Designing a nanobody against a Treponema phage minor tail protein

Our target is a phage minor tail protein from Treponema, or possibly one domain of it: MITFPFPITKLYGVQTGYVDNAVKQQYDSGRVVAWQKNTVVKRKYAVSCSVTRAQAQIFDEWYTKTLGGNGQPFSAPNLEGSAVQTVYRMDSPPTIEGQAYKTISMEWIEV

Our starting nanobody, numbered sequentially along the chain, is: EVQLVESGGGVVQPGGSLRLSCVASRITSPPRIMAWYRQTPGNQRDWLATILLNGVAAYADSVKGRFTVSRDNAKNTVYLQMNSLRPEDTALYYCRDYTRDYWGQGTLVTVSS

Predicted structure:
């Protein structure tokens, strides 16, 4: 299993959300009908990583050459603080911002 | 399938130095991302350092300034130079190939006063 390249201690600003588990049909009247598409509601997370330029290069190599994109699963320390490794995938492409110190902004979803 | 073998571990006094080696075999190209970890009894493996094929390296705060990772791509070998060793550095040290998701079997480092 491909593993996220940084320890849990590099991650901060974790915001927990939930995957929308409803399938919705909007009618011409504007009425919305919804139903559950999965029996398990999955968590999603917005998470940040503060890195040096060298660490940003490591992330870039990992994301582009090892992981190969958003749909691929990877293991990482559990963002809820348990000791077990948990499987996630990127819900959207990560962004990297900054100069000498960079911030990697990511959205992870439970697999 | 890749095989990783660590060596260079041993017993050293506080303030001493050791150089660990990790040799990769059964590969057709040098590993793109290599890392060093350590594990103490009853604890998870702690990340120490990572090095890319081009030599770019990053370190955990706990070892920055004392440990240096380097590599010799012609020999498919990654090194960990450990200086100013402390008793809390006592652990089993592993190398890892991130691209192929393989671990070595580890080499033991003991720092005792």

Every structure and every effect on binding here is a computed prediction, not a measurement.

The first trial is T50Y, in the nanobody's CDR2, and it is predicted to be harmful. The original threonine rests against Ile58, on a helix of the target. With the much larger tyrosine, this design has no reliably modelled pose, so there are no new contacts to tell us why it suffers. The starting design remains our baseline.

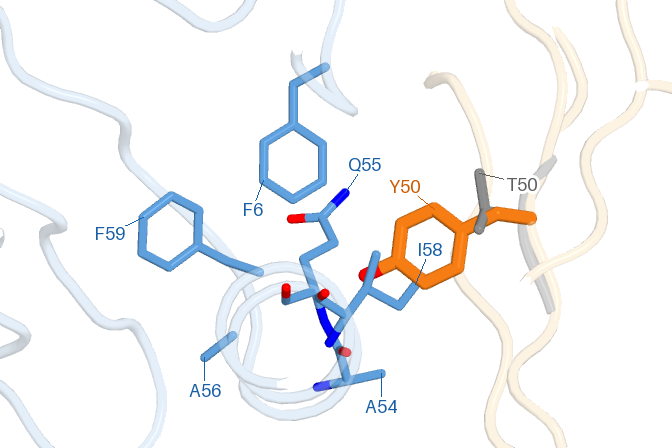
T50Y laid onto the earlier design's pose near target Gln55, Ile58 and Phe59, with the old side chain gray, the new one orange and target residues blue. Dashes in these pictures mark polar contacts in a single prediction; a bond that most other predictions lack is treated as absent in the text.

Trial two, L52V, is also in CDR2 and is expected to hurt. The binder's Leu52 lies across Gln57, Ile58 and Glu61 of the target helix. Valine is still hydrophobic, but it is shorter and branches next to the backbone, so it may not cover the same surface. Its placement is uncertain, and we keep leucine.

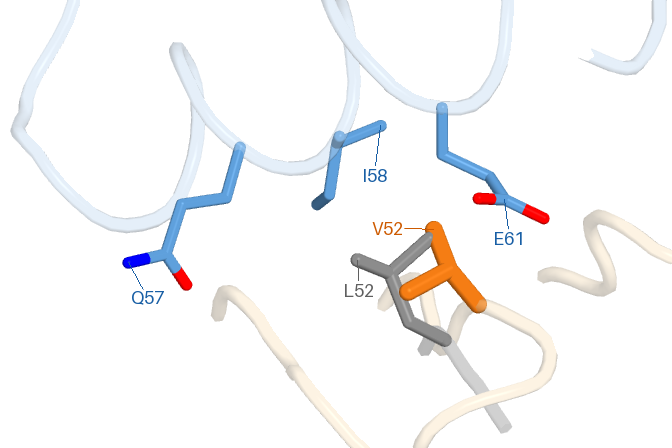
L52V beside target Gln57, Ile58 and Glu61.

Trial three combines I33L in CDR1 with A58L in CDR2, and the predicted effect is positive. Binder position 33 keeps its contact with target Trp62 but lets go of Glu61. At position 58, alanine meets target Gln55, while the longer leucine also reaches Phe6 in the target's N-terminal loop. The neighbors adjust too: binder Arg32 settles against Glu61, Asn54 gains a hydrogen bond to Gln57, and Val56 trades Gln57 for Ile58. Added hydrophobic contact is a plausible explanation, though we cannot divide the credit between the mutations. Both enter the baseline.

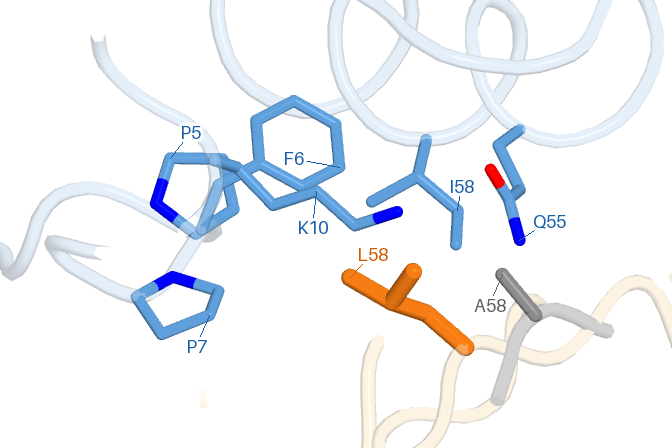
A58L among target Pro5, Phe6, Gln55 and Ile58.

In trial four, A57S in CDR2 and T99L in CDR3 are together predicted to destabilize the complex severely. Both original residues sit at the fringe of the interface, Ala57 grazing target Gln55 and Ile58, and Thr99 grazing target Thr66. The pair yields no trustworthy pose, and such light contacts do not explain so large a loss. Neither mutation is kept.

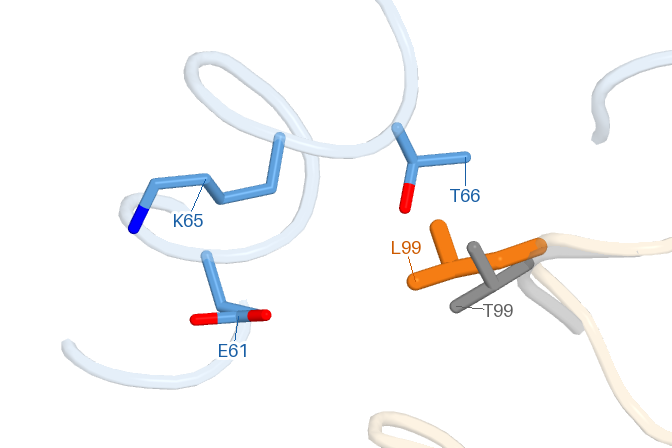
T99L laid onto the earlier design's pose near target Glu61, Lys65 and Thr66.

Trial five is V56Y, which is expected to make a much weaker binder. This CDR2 valine sits against target Ala54 and Ile58. An aromatic ring may simply be too large to fit so close to the helix, although the variant cannot be placed well enough to show a clash. Valine stays.

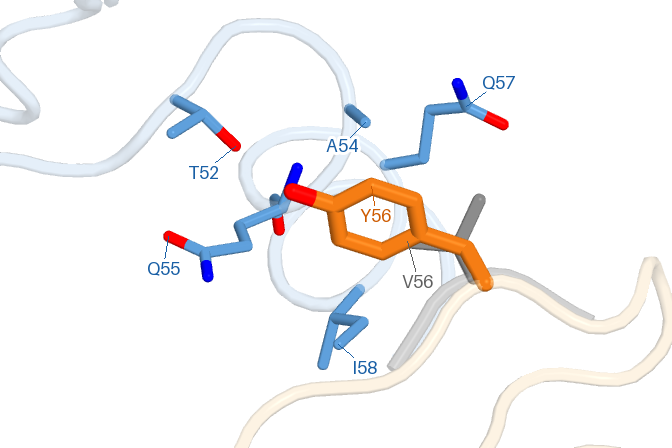
V56Y laid onto the earlier design's pose near target Ala54, Gln57 and Ile58.

Trial six pairs L52F with Y98S, and the predicted effect is strongly negative. Phenylalanine puts a rigid ring where leucine follows the target helix, while serine removes the CDR3 ring that lies on target Thr3 and Pro5. Either could spoil the fit, and with no dependable model of the complex we cannot say which does. We discard both.

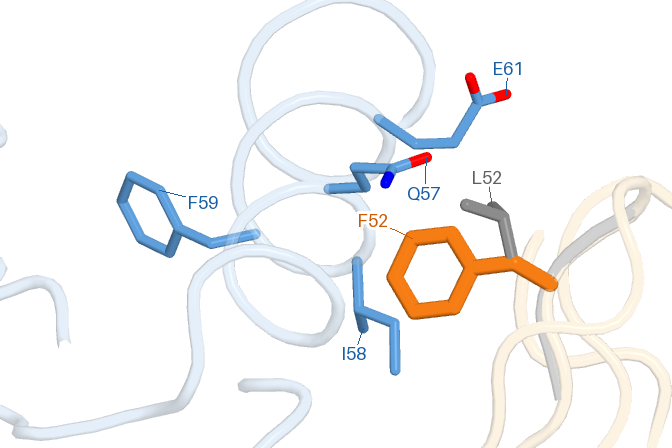
L52F laid onto the earlier design's pose near target Gln57, Ile58 and Glu61.

Trial seven changes that tyrosine alone, with Y98R, and is predicted to be very harmful. Aromatic rings pack well against proline, and a flexible, charged arginine is probably a poor substitute over target Thr3 and Pro5. No convincing pose emerges, so the binder retains Tyr98.

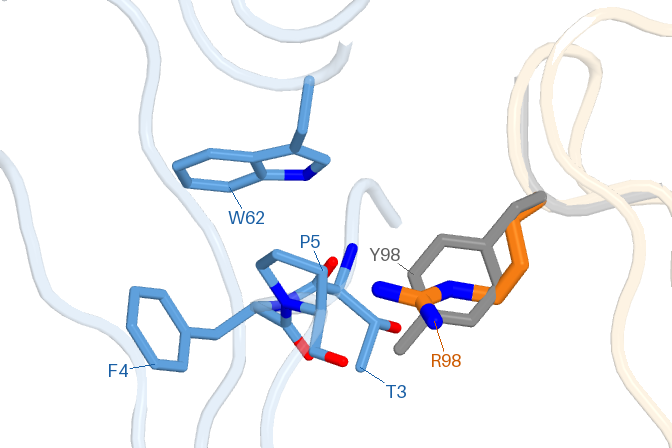
Y98R laid onto the earlier design's pose near target Thr3, Phe4, Pro5 and Trp62.

Trial eight returns to T50Y, now alongside Leu33 and Leu58, and it is predicted to be helpful. In this baseline, threonine only brushes target Pro5 and Ile58. Tyrosine presses against both and forms a hydrogen bond to the backbone of Pro5, apparently bridging the target's loop and helix. Elsewhere, binder Tyr98 gains a hydrogen bond to the Thr3 backbone, Thr99 gains one to Thr66, and Arg32 leans on Lys65. Some packing is lost: binder Leu33 leaves Trp62, Trp47 leaves Pro7, and Val56 leaves Ile58.

Notice that this is the very mutation we set aside in trial one. The intervening leucines may have shifted the interface enough to accommodate the ring, so a mutation's effect depends on the design that receives it. Tyr50 joins the baseline.

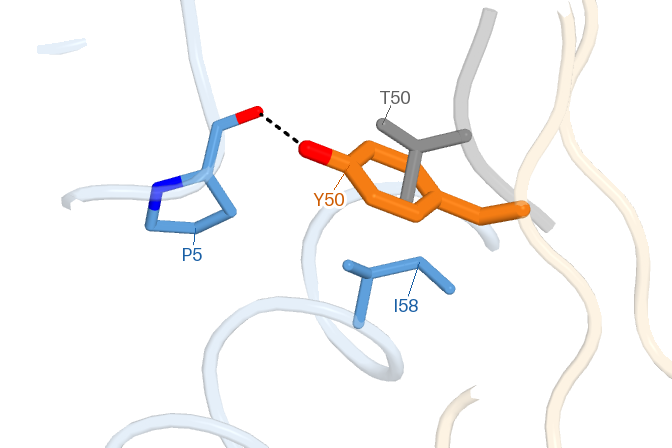
T50Y beside target Pro5 and Ile58.

Trial nine, T99N, is expected to hurt. The binder's threonine makes a hydrogen bond to target Thr66, and asparagine keeps that partner while also bonding to Glu61. The contacts therefore do not account for the result, a reminder that an added hydrogen bond need not improve a design. We stay with threonine.

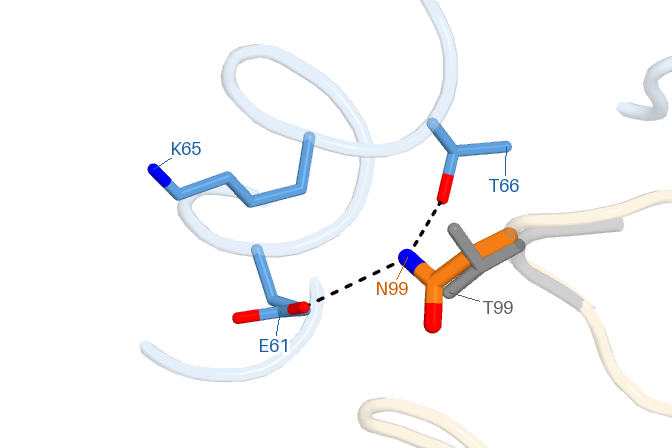
T99N beside target Glu61, Lys65 and Thr66.

For trial ten, L33E comes with Y98F, and the pair is predicted to destabilize the complex greatly. Binder Leu33 now rests on target Ile58, where glutamate would bring a charge to a hydrophobic surface near the acidic Glu61. Tyr98 now lies against target Thr3, Pro5 and Trp62 and hydrogen-bonds to the backbone of Thr3 and Phe4, and phenylalanine lacks the hydroxyl for those bonds. Both are plausible causes, but the pose is unresolved and we cannot separate them. The baseline stands.

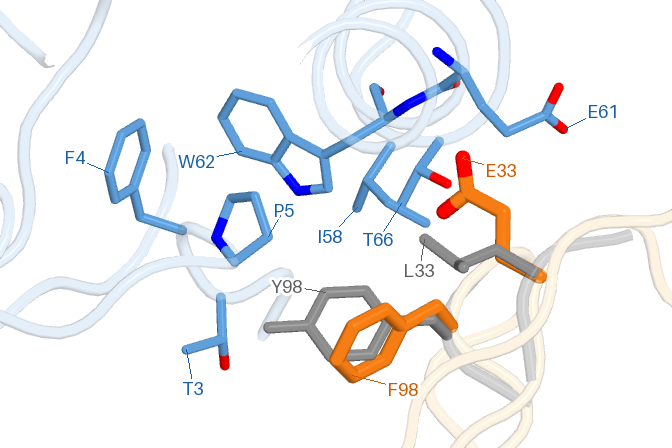
Y98F and L33E laid onto the earlier design's pose near target Thr3, Pro5, Ile58, Glu61 and Trp62.

With Y98T, trial eleven is expected to give a far weaker binder. Threonine has a hydroxyl, but on a side chain probably too short to reach the target's Thr3 and Phe4 backbone, and it has no ring to offer Pro5 or Trp62. Its binding geometry is uncertain, and tyrosine remains.

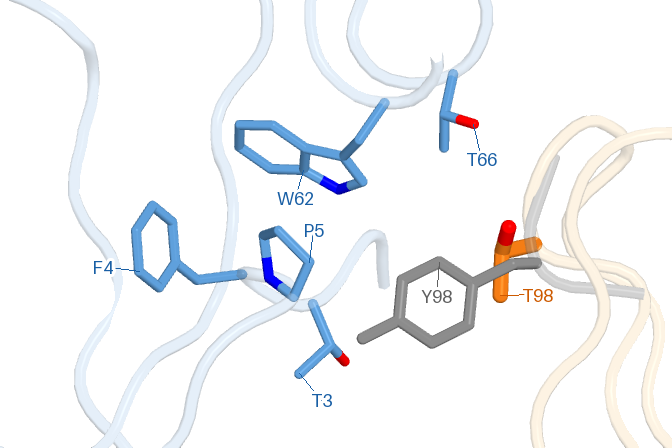
Y98T beside target Thr3, Phe4, Pro5 and Trp62.

Trial twelve is R32H, in CDR1, and its predicted effect is negative. Arginine forms a salt bridge with target Glu61 and lies along Glu61 and Lys65. Histidine, shorter and mostly uncharged, manages only a hydrogen bond to Glu61. Binder Tyr98 also loses its bond to the Phe4 backbone, and Thr99 its bond to Thr66. Arginine's charge and reach seem worth having even beside a lysine, so we keep it.

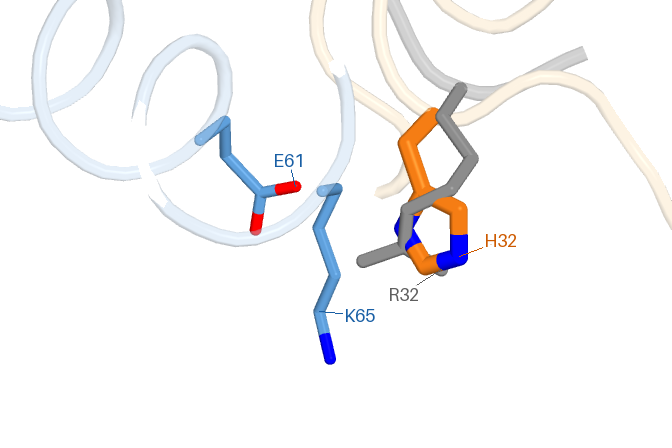
R32H beside target Glu61 and Lys65.

Trial thirteen, D101M in CDR3, is predicted to stabilize the complex substantially. Aspartate touches target Met1 and hydrogen-bonds to its backbone. Methionine gives that up and nestles against Ile2, Thr3 and Thr66. Meanwhile, binder Leu33 picks up Glu61, the backbone of Tyr98 bonds to Thr66, and Thr99 exchanges its Thr66 hydrogen bond for packing against Lys65. A flexible hydrophobic chain between the target's loop and helix appears to be worth much more than a charged group at the tip of the loop. Met101 becomes part of the baseline.

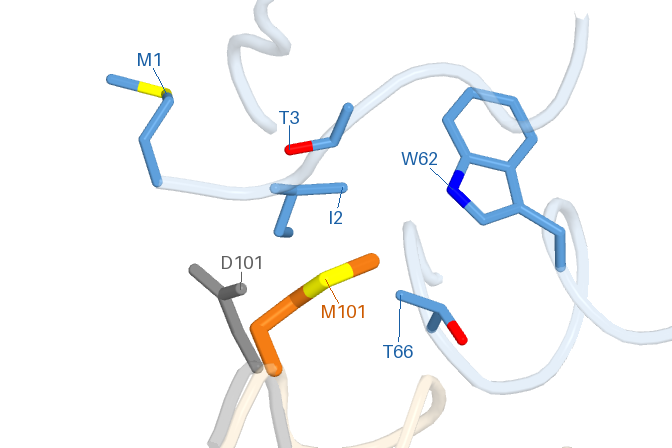
D101M among target Met1, Ile2, Thr3, Trp62 and Thr66.

In trial fourteen, T99I is predicted to be harmful. Isoleucine touches target Lys65 just as threonine does, but binder Leu33 loses its contact with Glu61. The contacts offer little more explanation than that. Neither a polar nor a hydrophobic replacement has improved on threonine, and it stays.

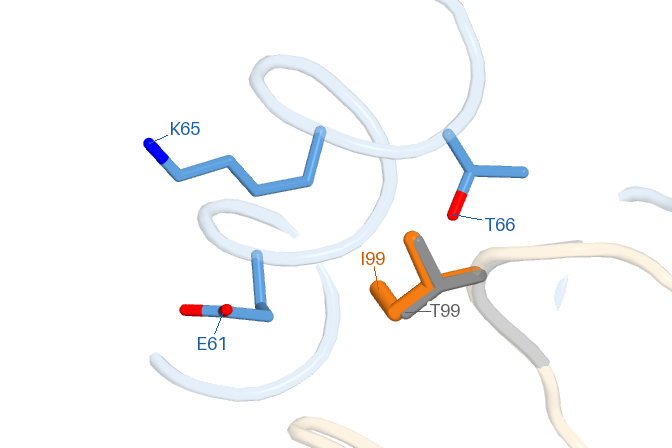
T99I beside target Glu61, Lys65 and Thr66.

Trial fifteen puts L52A together with Y98F and is expected to hurt badly. Alanine removes most of the side chain covering target Gln57, Ile58 and Glu61, while phenylalanine again removes the hydroxyl directed at the target's loop. The complex cannot be modelled with confidence, and we drop both. Since Y98F has not appeared alone, the hydroxyl's importance remains an inference.

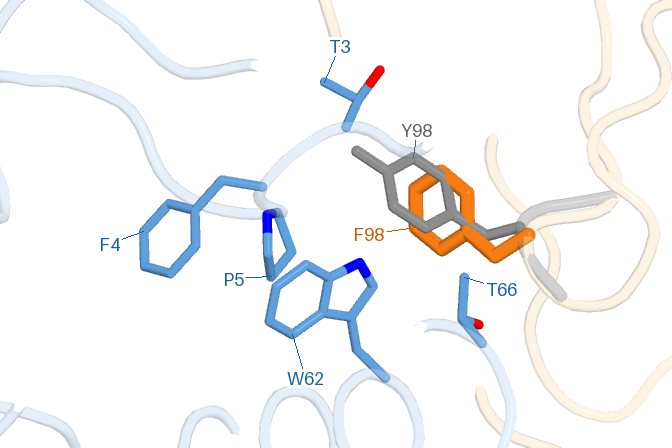
Y98F laid onto the earlier design's pose near target Thr3, Phe4, Pro5 and Trp62.

Trial sixteen combines L33W with R96K, and the predicted effect is sharply negative. Tryptophan may crowd the space where leucine meets target Ile58 and Glu61. In CDR3, lysine preserves the charge of Arg96 but may not reproduce its hydrogen bond to target Thr3. Without a credible pose, either could be responsible, and neither goes forward.

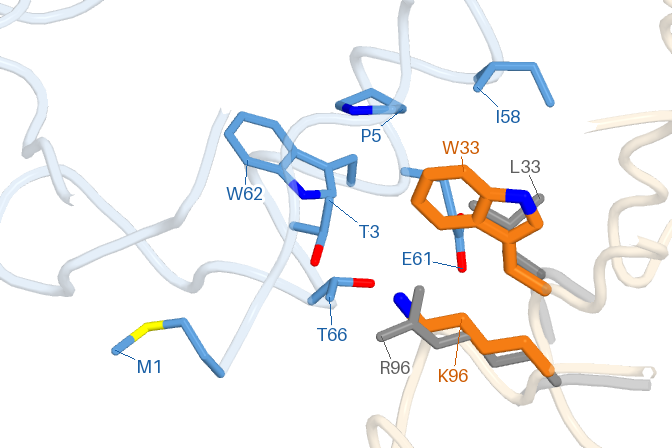
L33W and R96K near target Thr3, Pro5, Ile58, Glu61 and Trp62.

M101Y, in trial seventeen, is expected to produce a much weaker binder. Methionine can bend to fit among target Ile2, Thr3 and Thr66, whereas a broad, rigid ring probably cannot. The variant's pose is unreliable, so that remains an interpretation. We retain methionine.

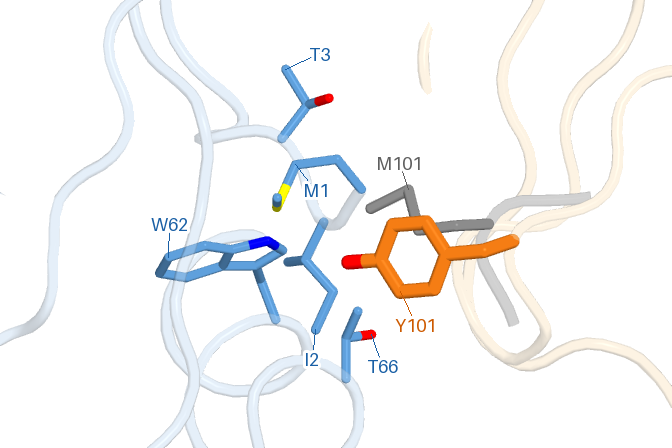
M101Y among target Met1, Ile2, Thr3, Trp62 and Thr66.

Trial eighteen brings N54D and R96E, which together are predicted to be very harmful. Binder Asn54 hydrogen-bonds to target Gln57, and Arg96 to target Thr3. Both positions become acidic and lose their hydrogen-bond donors, with the charge at 96 reversed. That may disrupt both contacts, but no secure pose is available to check or to apportion the blame. The baseline is unchanged.

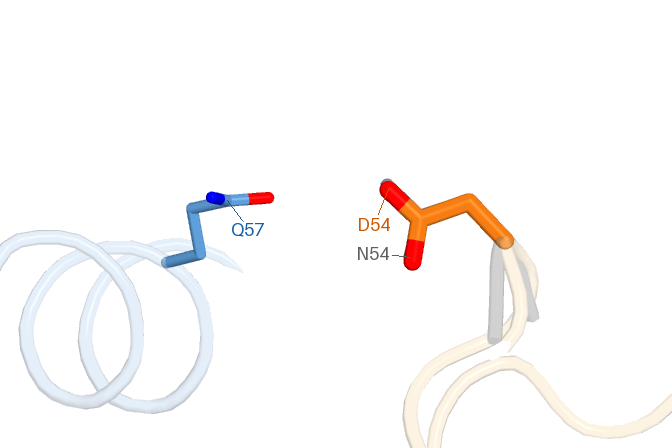
N54D laid onto the earlier design's pose near target Gln57.

The best design overall is thus the one from trial thirteen, carrying I33L, T50Y, A58L and D101M. Its interface is modelled with confidence, and it is predicted to be a much stronger binder than our starting nanobody.

Its sequence is: EVQLVESGGGVVQPGGSLRLSCVASRITSPPRLMAWYRQTPGNQRDWLAYILLNGVALYADSVKGRFTVSRDNAKNTVYLQMNSLRPEDTALYYCRDYTRMYWGQGTLVTVSS

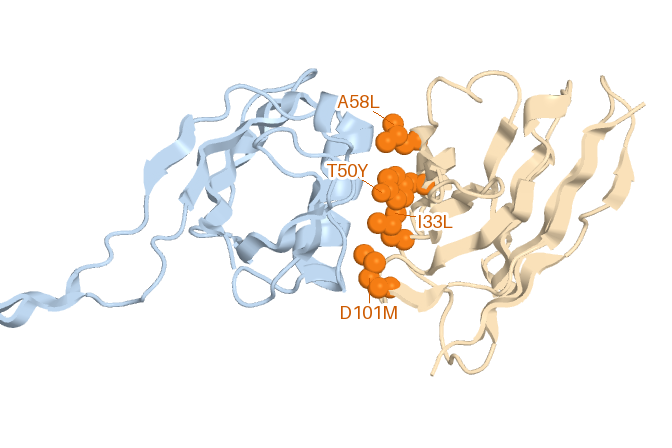
The whole final complex, with the target pale blue, the binder pale orange and side chains that differ from the start shown as orange spheres.

So what does this target want? The predictions favor a binder that holds both its N-terminal loop and the helical surface from Ala54 to Thr66. Tyrosines at binder positions 50 and 98 span the two, with their rings against target Pro5 and hydrogen bonds to the loop's backbone, although Tyr50 is favored only with Leu33 and Leu58 present. A flexible hydrophobic methionine at 101 links target Ile2 and Thr3 to Thr66, and brings the largest predicted gain.

Along the helix, the predictions favor medium-sized aliphatic side chains: leucines at binder positions 33, 52 and 58 around target Ile58, and valine at 56 against Ala54. Among the polar positions, they favor arginine at 32 for its salt bridge to target Glu61, and threonine at 99. Asn54 and Arg96 supply hydrogen bonds to target Gln57 and Thr3, though neither was changed alone.

The things to avoid, by these predictions, are replacing the binder's Tyr98, shortening Leu52, giving up the salt bridge at 32, and putting a bulky tyrosine at 56 or 101. Aromatic rings at 33 or 52 and acidic residues at 33, 54 or 96 also look unfavorable, with the caution that each was tried only alongside another mutation.